The target is a spore coat protein from Bacillales.

Target sequence: MRLPASDLGLMAEHLAAHEGIINKWKRDYLVIQNPALKQLLYTSITIMRDHVRVMLALIDPQQHGPVHLAQIPINQEKFVYHNLTEQEKHIALEARSTSMSMASNNFTSALRMKDANTKHVHFKMADQQVKLQGLYNNIVLQTNSDYTPKATEKEQLKTLQHYLHILNE

Starting minibinder sequence: MTKEEKDAFLDKLGDLQVALLDLIQKTGNEALFEPMLEEIKKVANAPESYSEEERKELVRRAEELIKKYQN

Predicted structure:
Amino acid sequence: MRLPASDLGLMAEHLAAHEGIINKWKRDYLVIQNPALKQLLYTSITIMRDHVRVMLALIDPQQHGPVHLAQIPINQEKFVYHNLTEQEKHIALEARSTSMSMASNNFTSALRMKDANTKHVHFKMADQQVKLQGLYNNIVLQTNSDYTPKATEKEQLKTLQHYLHILNE
Amino acid sequence: MTKEEKDAFLDKLGDLQVALLDLIQKTGNEALFEPMLEEIKKVANAPESYSEEERKELVRRAEELIKKYQN
């Protein structure tokens, strides 16, 4: 089956990103000692390799019928992460950021994609990256590796009052 | 080791490690593959502490183990 040229172009960008990230995460895996973080990173790599498999199948003009992502469990349970090294904390921070960017990029591409199977798969890929980002975020929050400034009550009230009129229109 | 040689070697170990983890998942036999995984981890954390011959032999043994059980 022949694809819209724009769908092919978007997937070429995603394949290049997947290649770089998979290699980076394989290198990270070599140095992680914490078992829970190792399992999460292995799950992340497995998901990314499945994305590559499916994108290559979508690009193959000899592909017959629709292709689907594998059913890879992404455990949303809270894990308790103890005694992470500074390197492991940095790996988790980086993986959170990467998963966030990939979720955004895959979702934005899916909105633009014209082939129905390609579009559906990329929404699912984005959803998987959202789940991974949440798991890495949980690690970051447990280790206090993130700084989150809060708005003041005054700033919140100002915004609230400015837009409250919408409800009466 | 040059930076390029070290990077290429570590990339190779990353590939072997994932292949062994895939085999554990497929076979359910952690005991069979875990000794090789531990050796890979040890060498990866200090690759310059091993001779070129030792590094090549590790790769060869890992590849042989993977090939044996890949089917």
């Amino acid at each position: 089956m022949r694809l819209p040229a724009s769908d092919l172009g978007l997937m070429a960008e995603h394949l290049a990103a997947h290649e770089g990230i998979i290699n980076k995460w394989k290198r990270d895996y070599l140095v992680i000692q914490n078992p829970a973080l190792k399992q999460l990173l292995y799950t992340s790599i497995t998901i990314m390799r499945d994305h590559v498999r499916v994108m290559l199948a979508l690009i193959d003009p000899q592909q017959h019928g629709p292709v689907h992502l594998a059913q890879i469990p992404i455990n949303q349970e809270k894990f308790v992460y103890h005694n992470l090294t500074e390197q492991e904390k940095h790996i988790a921070l980086e993986a959170r950021s990467t998963s966030m960017s990939m979720a955004s990029n895959n979702f934005t591409s899916a909105l633009r994609m014209k082939d129905a199977n390609t579009k559906h798969v990329h929404f699912k890929m984005a959803d998987q990256q959202v789940k991974l980002q949440g798991l890495y975020n949980n690690i970051v929050l447990q280790t206090n590796s993130d700084y989150t400034p809060k708005a003041t009550e005054k700033e919140q009230l100002k915004t609230l009052q400015h837009y409250l009129h919408i409800l009466n229109e | 080791m040059t930076k390029e040689e070290k990077d290429a070697f570590l990339d190779k170990l990353g590939d072997l490690q994932v292949a062994l983890l895939d085999l554990i998942q497929k076979t359910g036999n952690e005991a069979l593959f875990e000794p090789m995984l531990e050796e890979i981890k040890k060498v990866a954390n200090a690759p310059e502490s091993y001779s070129e011959e030792e590094r090549k032999e590790l790769v060869r043994r890992a590849e042989e183990l993977i090939k044996k059980y890949q089917n």

All structures and binding outcomes described here were predicted by computation, and none was measured.

## Variant 1: Q70R

Gln70, in the loop at the binder's C-terminus, had no stable contact with the target. The prediction was that the Q70R variant should bind about as well as the starting design, which remained the template. Arginine found no partner either, so the added charge was probably too remote to matter.

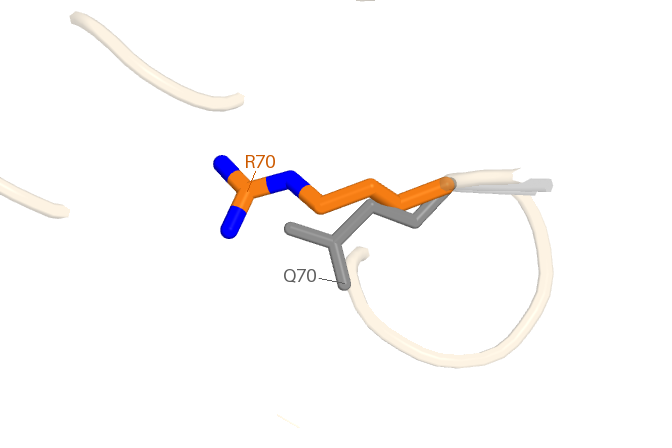
Q70R, with the old side chain in gray and the new in orange; target residues, blue when drawn, are out of range here. In every panel, a dashed line is a polar contact in that particular model; the text goes by what most predictions agree on, which may be fewer bonds.

## Variant 2: K26A

The binder's Lys26, on helix 1, also lacked a steady target partner. In the model, K26A made the binder stickier toward the target, and this variant became the template. Ala26 formed no lasting contact of its own, so the contacts did not explain the gain.

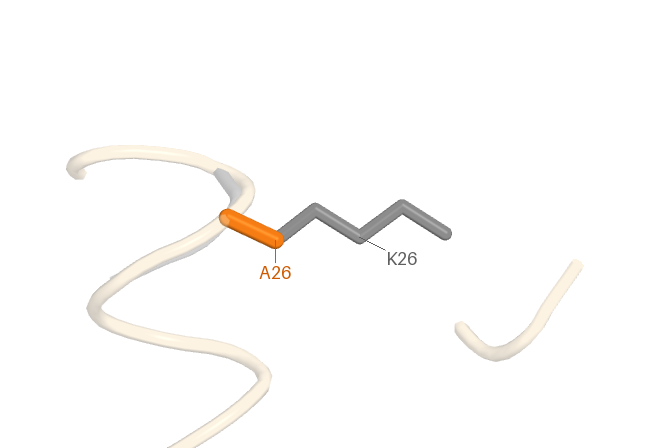
K26A on the binder, with no target residue near enough to draw.

## Variant 3: D7P

Asp7, early in binder helix 1, formed a salt bridge with the target's Arg27. The sequence containing D7P was predicted to bind far more loosely than the template and was dropped. No reliable pose emerged. Proline cannot make the salt bridge and lacks the amide hydrogen used in helical hydrogen bonding, so it may have cost both a charge pair and local helix geometry.

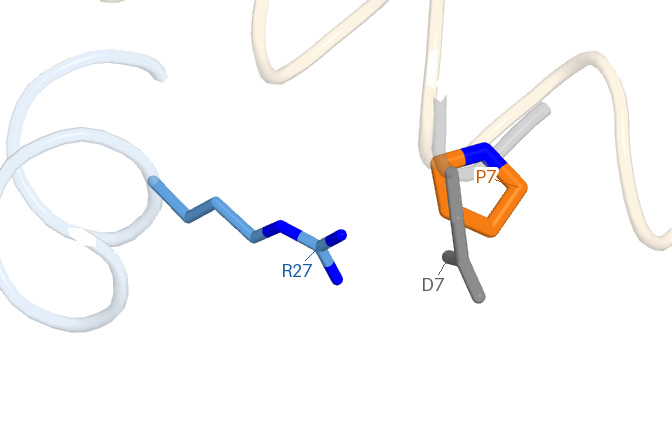
D7P beside the target's Arg27.

## Variant 4: D15L

Two turns along the same helix, Asp15 formed a salt bridge with the target's Lys26. With D15L, binding was expected to be much poorer, and the template was kept. The binder could not be placed with confidence. Leucine suits a helix well, so the likelier problem was that a hydrocarbon side chain left the lysine without its countercharge.

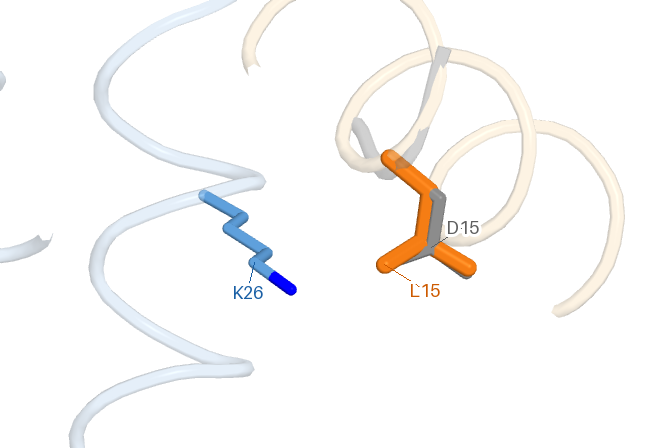
D15L beside the target's Lys26.

## Variant 5: G14L

Gly14, in binder helix 1, only grazed the target's Lys26 and Leu30. The modelled interface after G14L was far less stable than the template's, so glycine stayed. There was no trustworthy pose to inspect. A glycine in a helix can look like an invitation to add bulk, but here it probably let the two helices approach too closely for a leucine to fit.

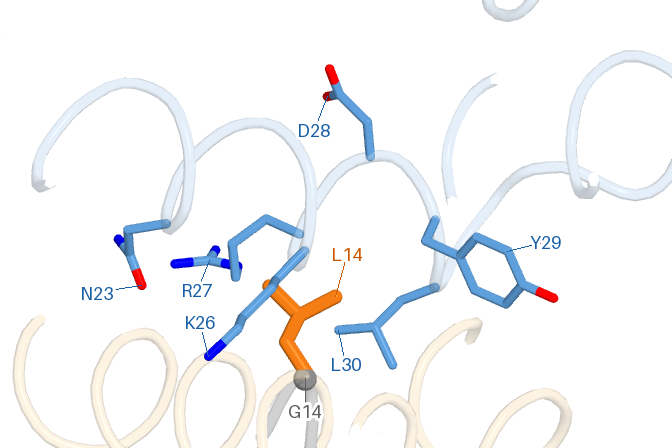
G14L laid onto the template's pose, with the target's Asn23, Lys26, Arg27, Asp28, Tyr29 and Leu30.

## Variant 6: L37I

Leu37, in binder helix 2, made no persistent contact with the target. The L37I variant was predicted to bind more tightly and became the template, now carrying K26A and L37I. Ile37 did not engage the target either. Branching closer to the backbone might have adjusted the binder's own packing, but nothing in the contacts accounted for the improvement.

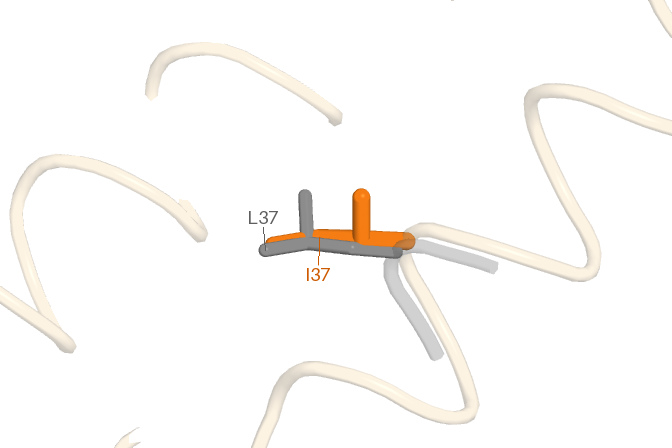
L37I, with no target residue within drawing distance.

## Variant 7: L65M

Leu65 sat in binder helix 3 without a regular partner on the target. L65M left the binder no more or less sticky in the prediction and was not carried forward. Methionine likewise stayed clear of the target, and exchanging one hydrophobic residue for another there appeared to matter little.

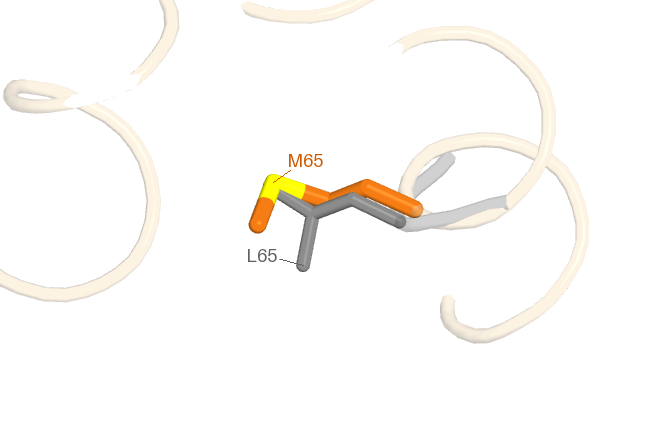
L65M, with no target residue close enough to show.

## Variant 8: A44W

Ala44, in binder helix 2, rested against the target's Leu30. The sequence containing A44W was computed to bind much more loosely, and alanine was retained. The complex had no dependable pose. A methyl group already reached Leu30, so the much larger indole probably could not fit without pushing the two surfaces apart.

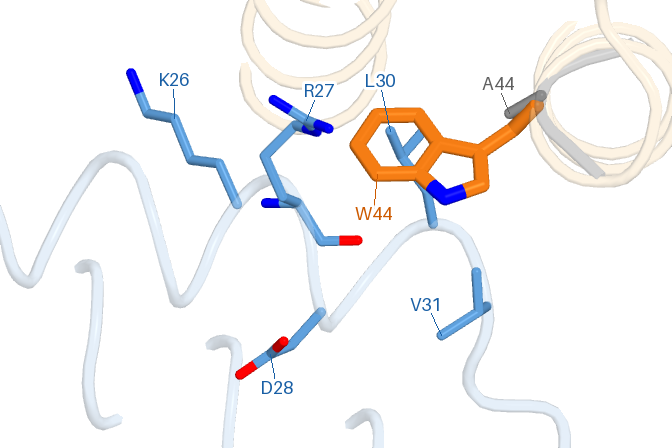
A44W laid onto the template's pose, with the target's Lys26, Arg27, Asp28, Leu30 and Val31.

## Variant 9: Q17A

Gln17, in the middle of binder helix 1, lay against the target's Tyr29 and Leu30. With Q17A, predicted binding was far better, and the mutation joined K26A and L37I in the template.

Ala17 only brushed those two residues, but new contacts appeared on binder helix 2. Lys41 now leaned on the target's Leu30, and Asn45 hydrogen-bonded to that leucine's backbone. The glutamine may have acted as a polar wedge on a largely hydrophobic patch, and trimming it plausibly let the second helix settle in. A side chain can touch the target and still be in the way.

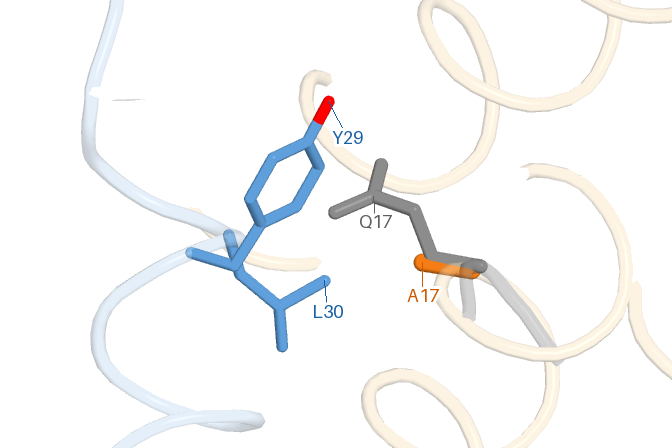
Q17A facing the target's Tyr29 and Leu30.

## Variant 10: A26K

A26K restored the original lysine in binder helix 1, where Ala26 had no steady target contact. The computed interface was about as stable as before, and the template kept alanine. The lysine again found no partner. The earlier advantage of alanine therefore seemed to depend on the rest of the sequence, or on variation between predictions.

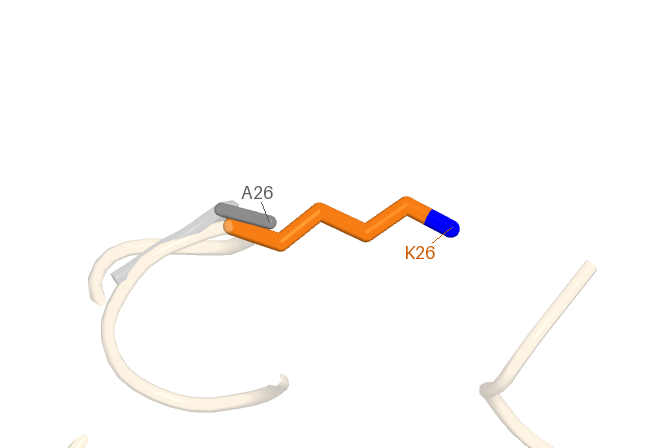
A26K on the binder, with no target residue in range.

## Variant 11: V18E

In the template, Val18 of binder helix 1 nestled against the target's Lys26 and Ile45. The V18E variant was expected to bind far less tightly and was set aside. It gave no convincing pose. Although a nearby lysine might seem to invite an acid, valine probably met the hydrocarbon stem of that side chain, and burying a carboxylate there beside Ile45 would be costly.

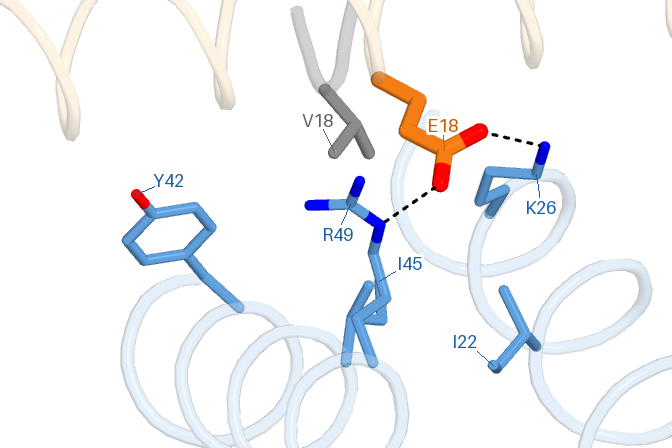
V18E among the target's Ile22, Lys26, Tyr42, Ile45 and Arg49.

## Variant 12: K41W

Lys41, in binder helix 2, touched the target's Leu30 and hydrogen-bonded to the backbone of Ile32, while lying near the like charge of the target's Lys38. K41W rendered the modelled binder less sticky, so lysine stayed.

Trp41 made hydrogen bonds to the target backbone at Leu30 and Ile32 and lay against Gln33. With the charge repulsion also gone, these contacts did not readily explain the loss. A flexible lysine may simply have fitted against Leu30 better than a rigid ring.

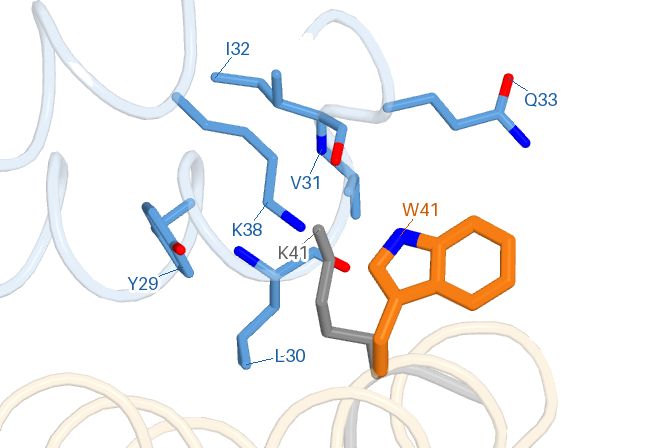
K41W with the target's Tyr29, Leu30, Val31, Ile32, Gln33 and Lys38.

## Variant 13: D7Y

The binder's Asp7 still formed its salt bridge with the target's Arg27. In the prediction, the sequence containing D7Y bound more loosely than the template, and it was not kept. Tyr7 lay against the arginine, but aromatic packing apparently could not replace the charge pair. The setback was milder than with proline on an earlier template, perhaps because tyrosine preserved the helix and some contact.

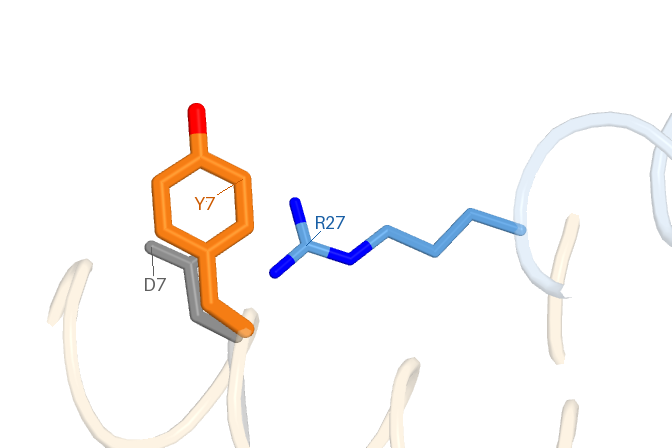
D7Y beside the target's Arg27.

## Variant 14: G14Y

G14Y put an aromatic ring on binder helix 1 where Gly14 just skimmed the target's Lys26 and Leu30. Binding was predicted to be much poorer, and the template was unchanged. As with leucine, no reliable pose was found. The similar result for two different large side chains, before and after Q17A, suggested a lack of room.

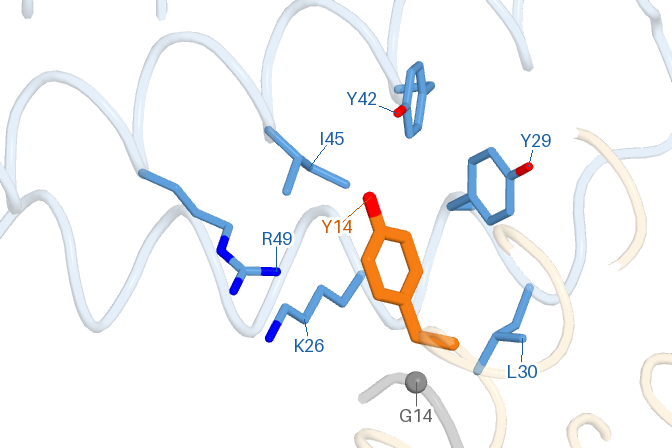
G14Y with the target's Lys26, Tyr29, Leu30, Tyr42, Ile45 and Arg49.

## Variant 15: L10F

Leu10, in binder helix 1, pressed against the target's Arg27. After L10F the interface was modelled as less stable, and leucine was retained. Phe10 met the same arginine, so no lost partner explained the decline. The broad, flat ring may have matched that surface less well than the smaller aliphatic side chain.

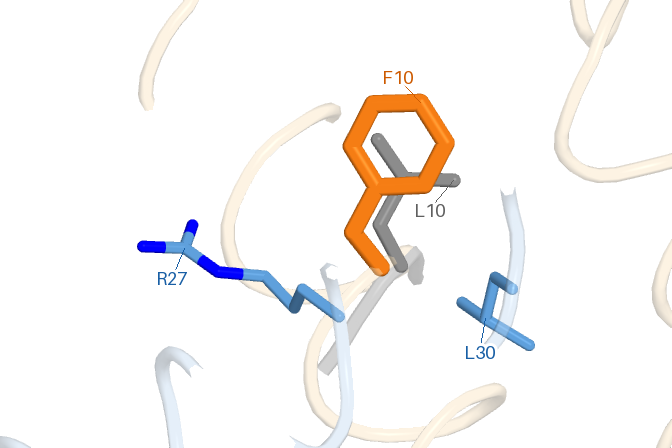
L10F near the target's Arg27 and Leu30.

## Variant 16: D11F

Asp11, in binder helix 1, made both a hydrogen bond to the target's Asn23 and a salt bridge with its Arg27. The D11F variant was predicted to bind far less tightly and was not adopted. Phe11 merely rested on Asn23. The loss of both polar interactions, which a phenyl ring cannot reproduce, was the likely cause.

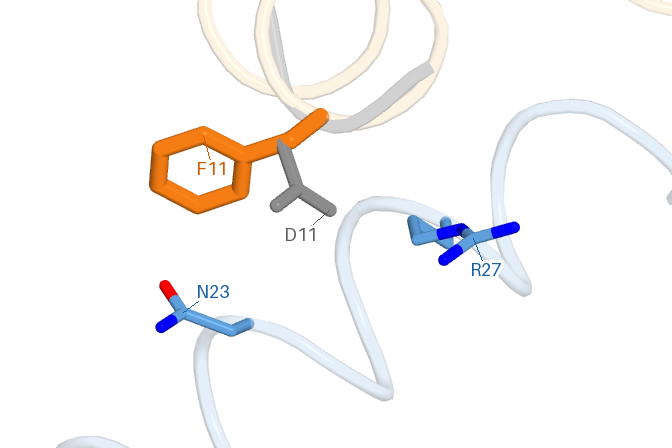
D11F beside the target's Asn23 and Arg27.

## The best design and what the target wants

The best design carried K26A, Q17A and L37I, and its predicted binding was far better than the starting design's, with a confidently modelled interface. Q17A gave the largest step and was the only one of these mutations at a position touching the target.

Final sequence: MTKEEKDAFLDKLGDLAVALLDLIQATGNEALFEPMIEEIKKVANAPESYSEEERKELVRRAEELIKKYQN

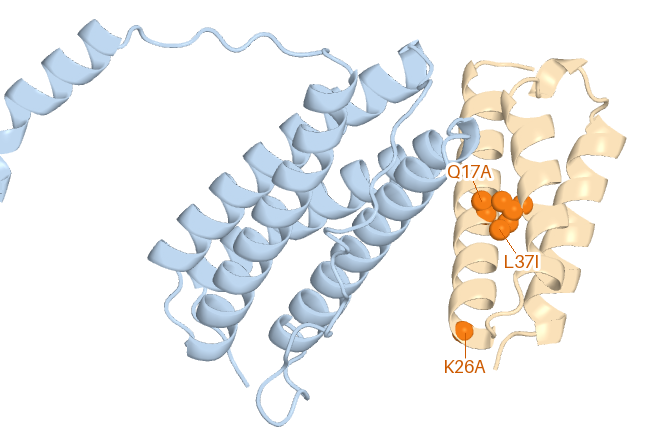
The final complex, with the target in pale blue, the binder in pale orange and the side chains that differ from the start as orange spheres.

The predictions favored a row of acidic residues along binder helix 1, facing the target's basic side chains. Asp7 and Asp11 paired with the target's Arg27, Asp15 with its Lys26, and Asp22 with its Arg49, while Asp11 and Asp22 also hydrogen-bonded to its Asn23 and Tyr42, respectively. Every replacement tried at binder positions 7, 11 and 15 weakened predicted binding; Asp22 was not varied.

Beside the acids, the models preferred moderately sized aliphatic residues, with leucine over phenylalanine at binder position 10 and valine over glutamate at 18. The binder's Leu13 and Leu21, both untested, extended this packing to the target's Leu30, Tyr29 and Tyr42.

Around the target's Leu30, the predictions favored small binder residues, namely Gly14, Ala17 and Ala44. These appeared to let Lys41 and Asn45 of helix 2 reach the target backbone, with lysine preferred to tryptophan at 41. The changes to avoid, on this evidence, were added bulk in that close-fitting patch, an acid at binder position 18, and loss of the aspartates that met the target's Lys26 and Arg27.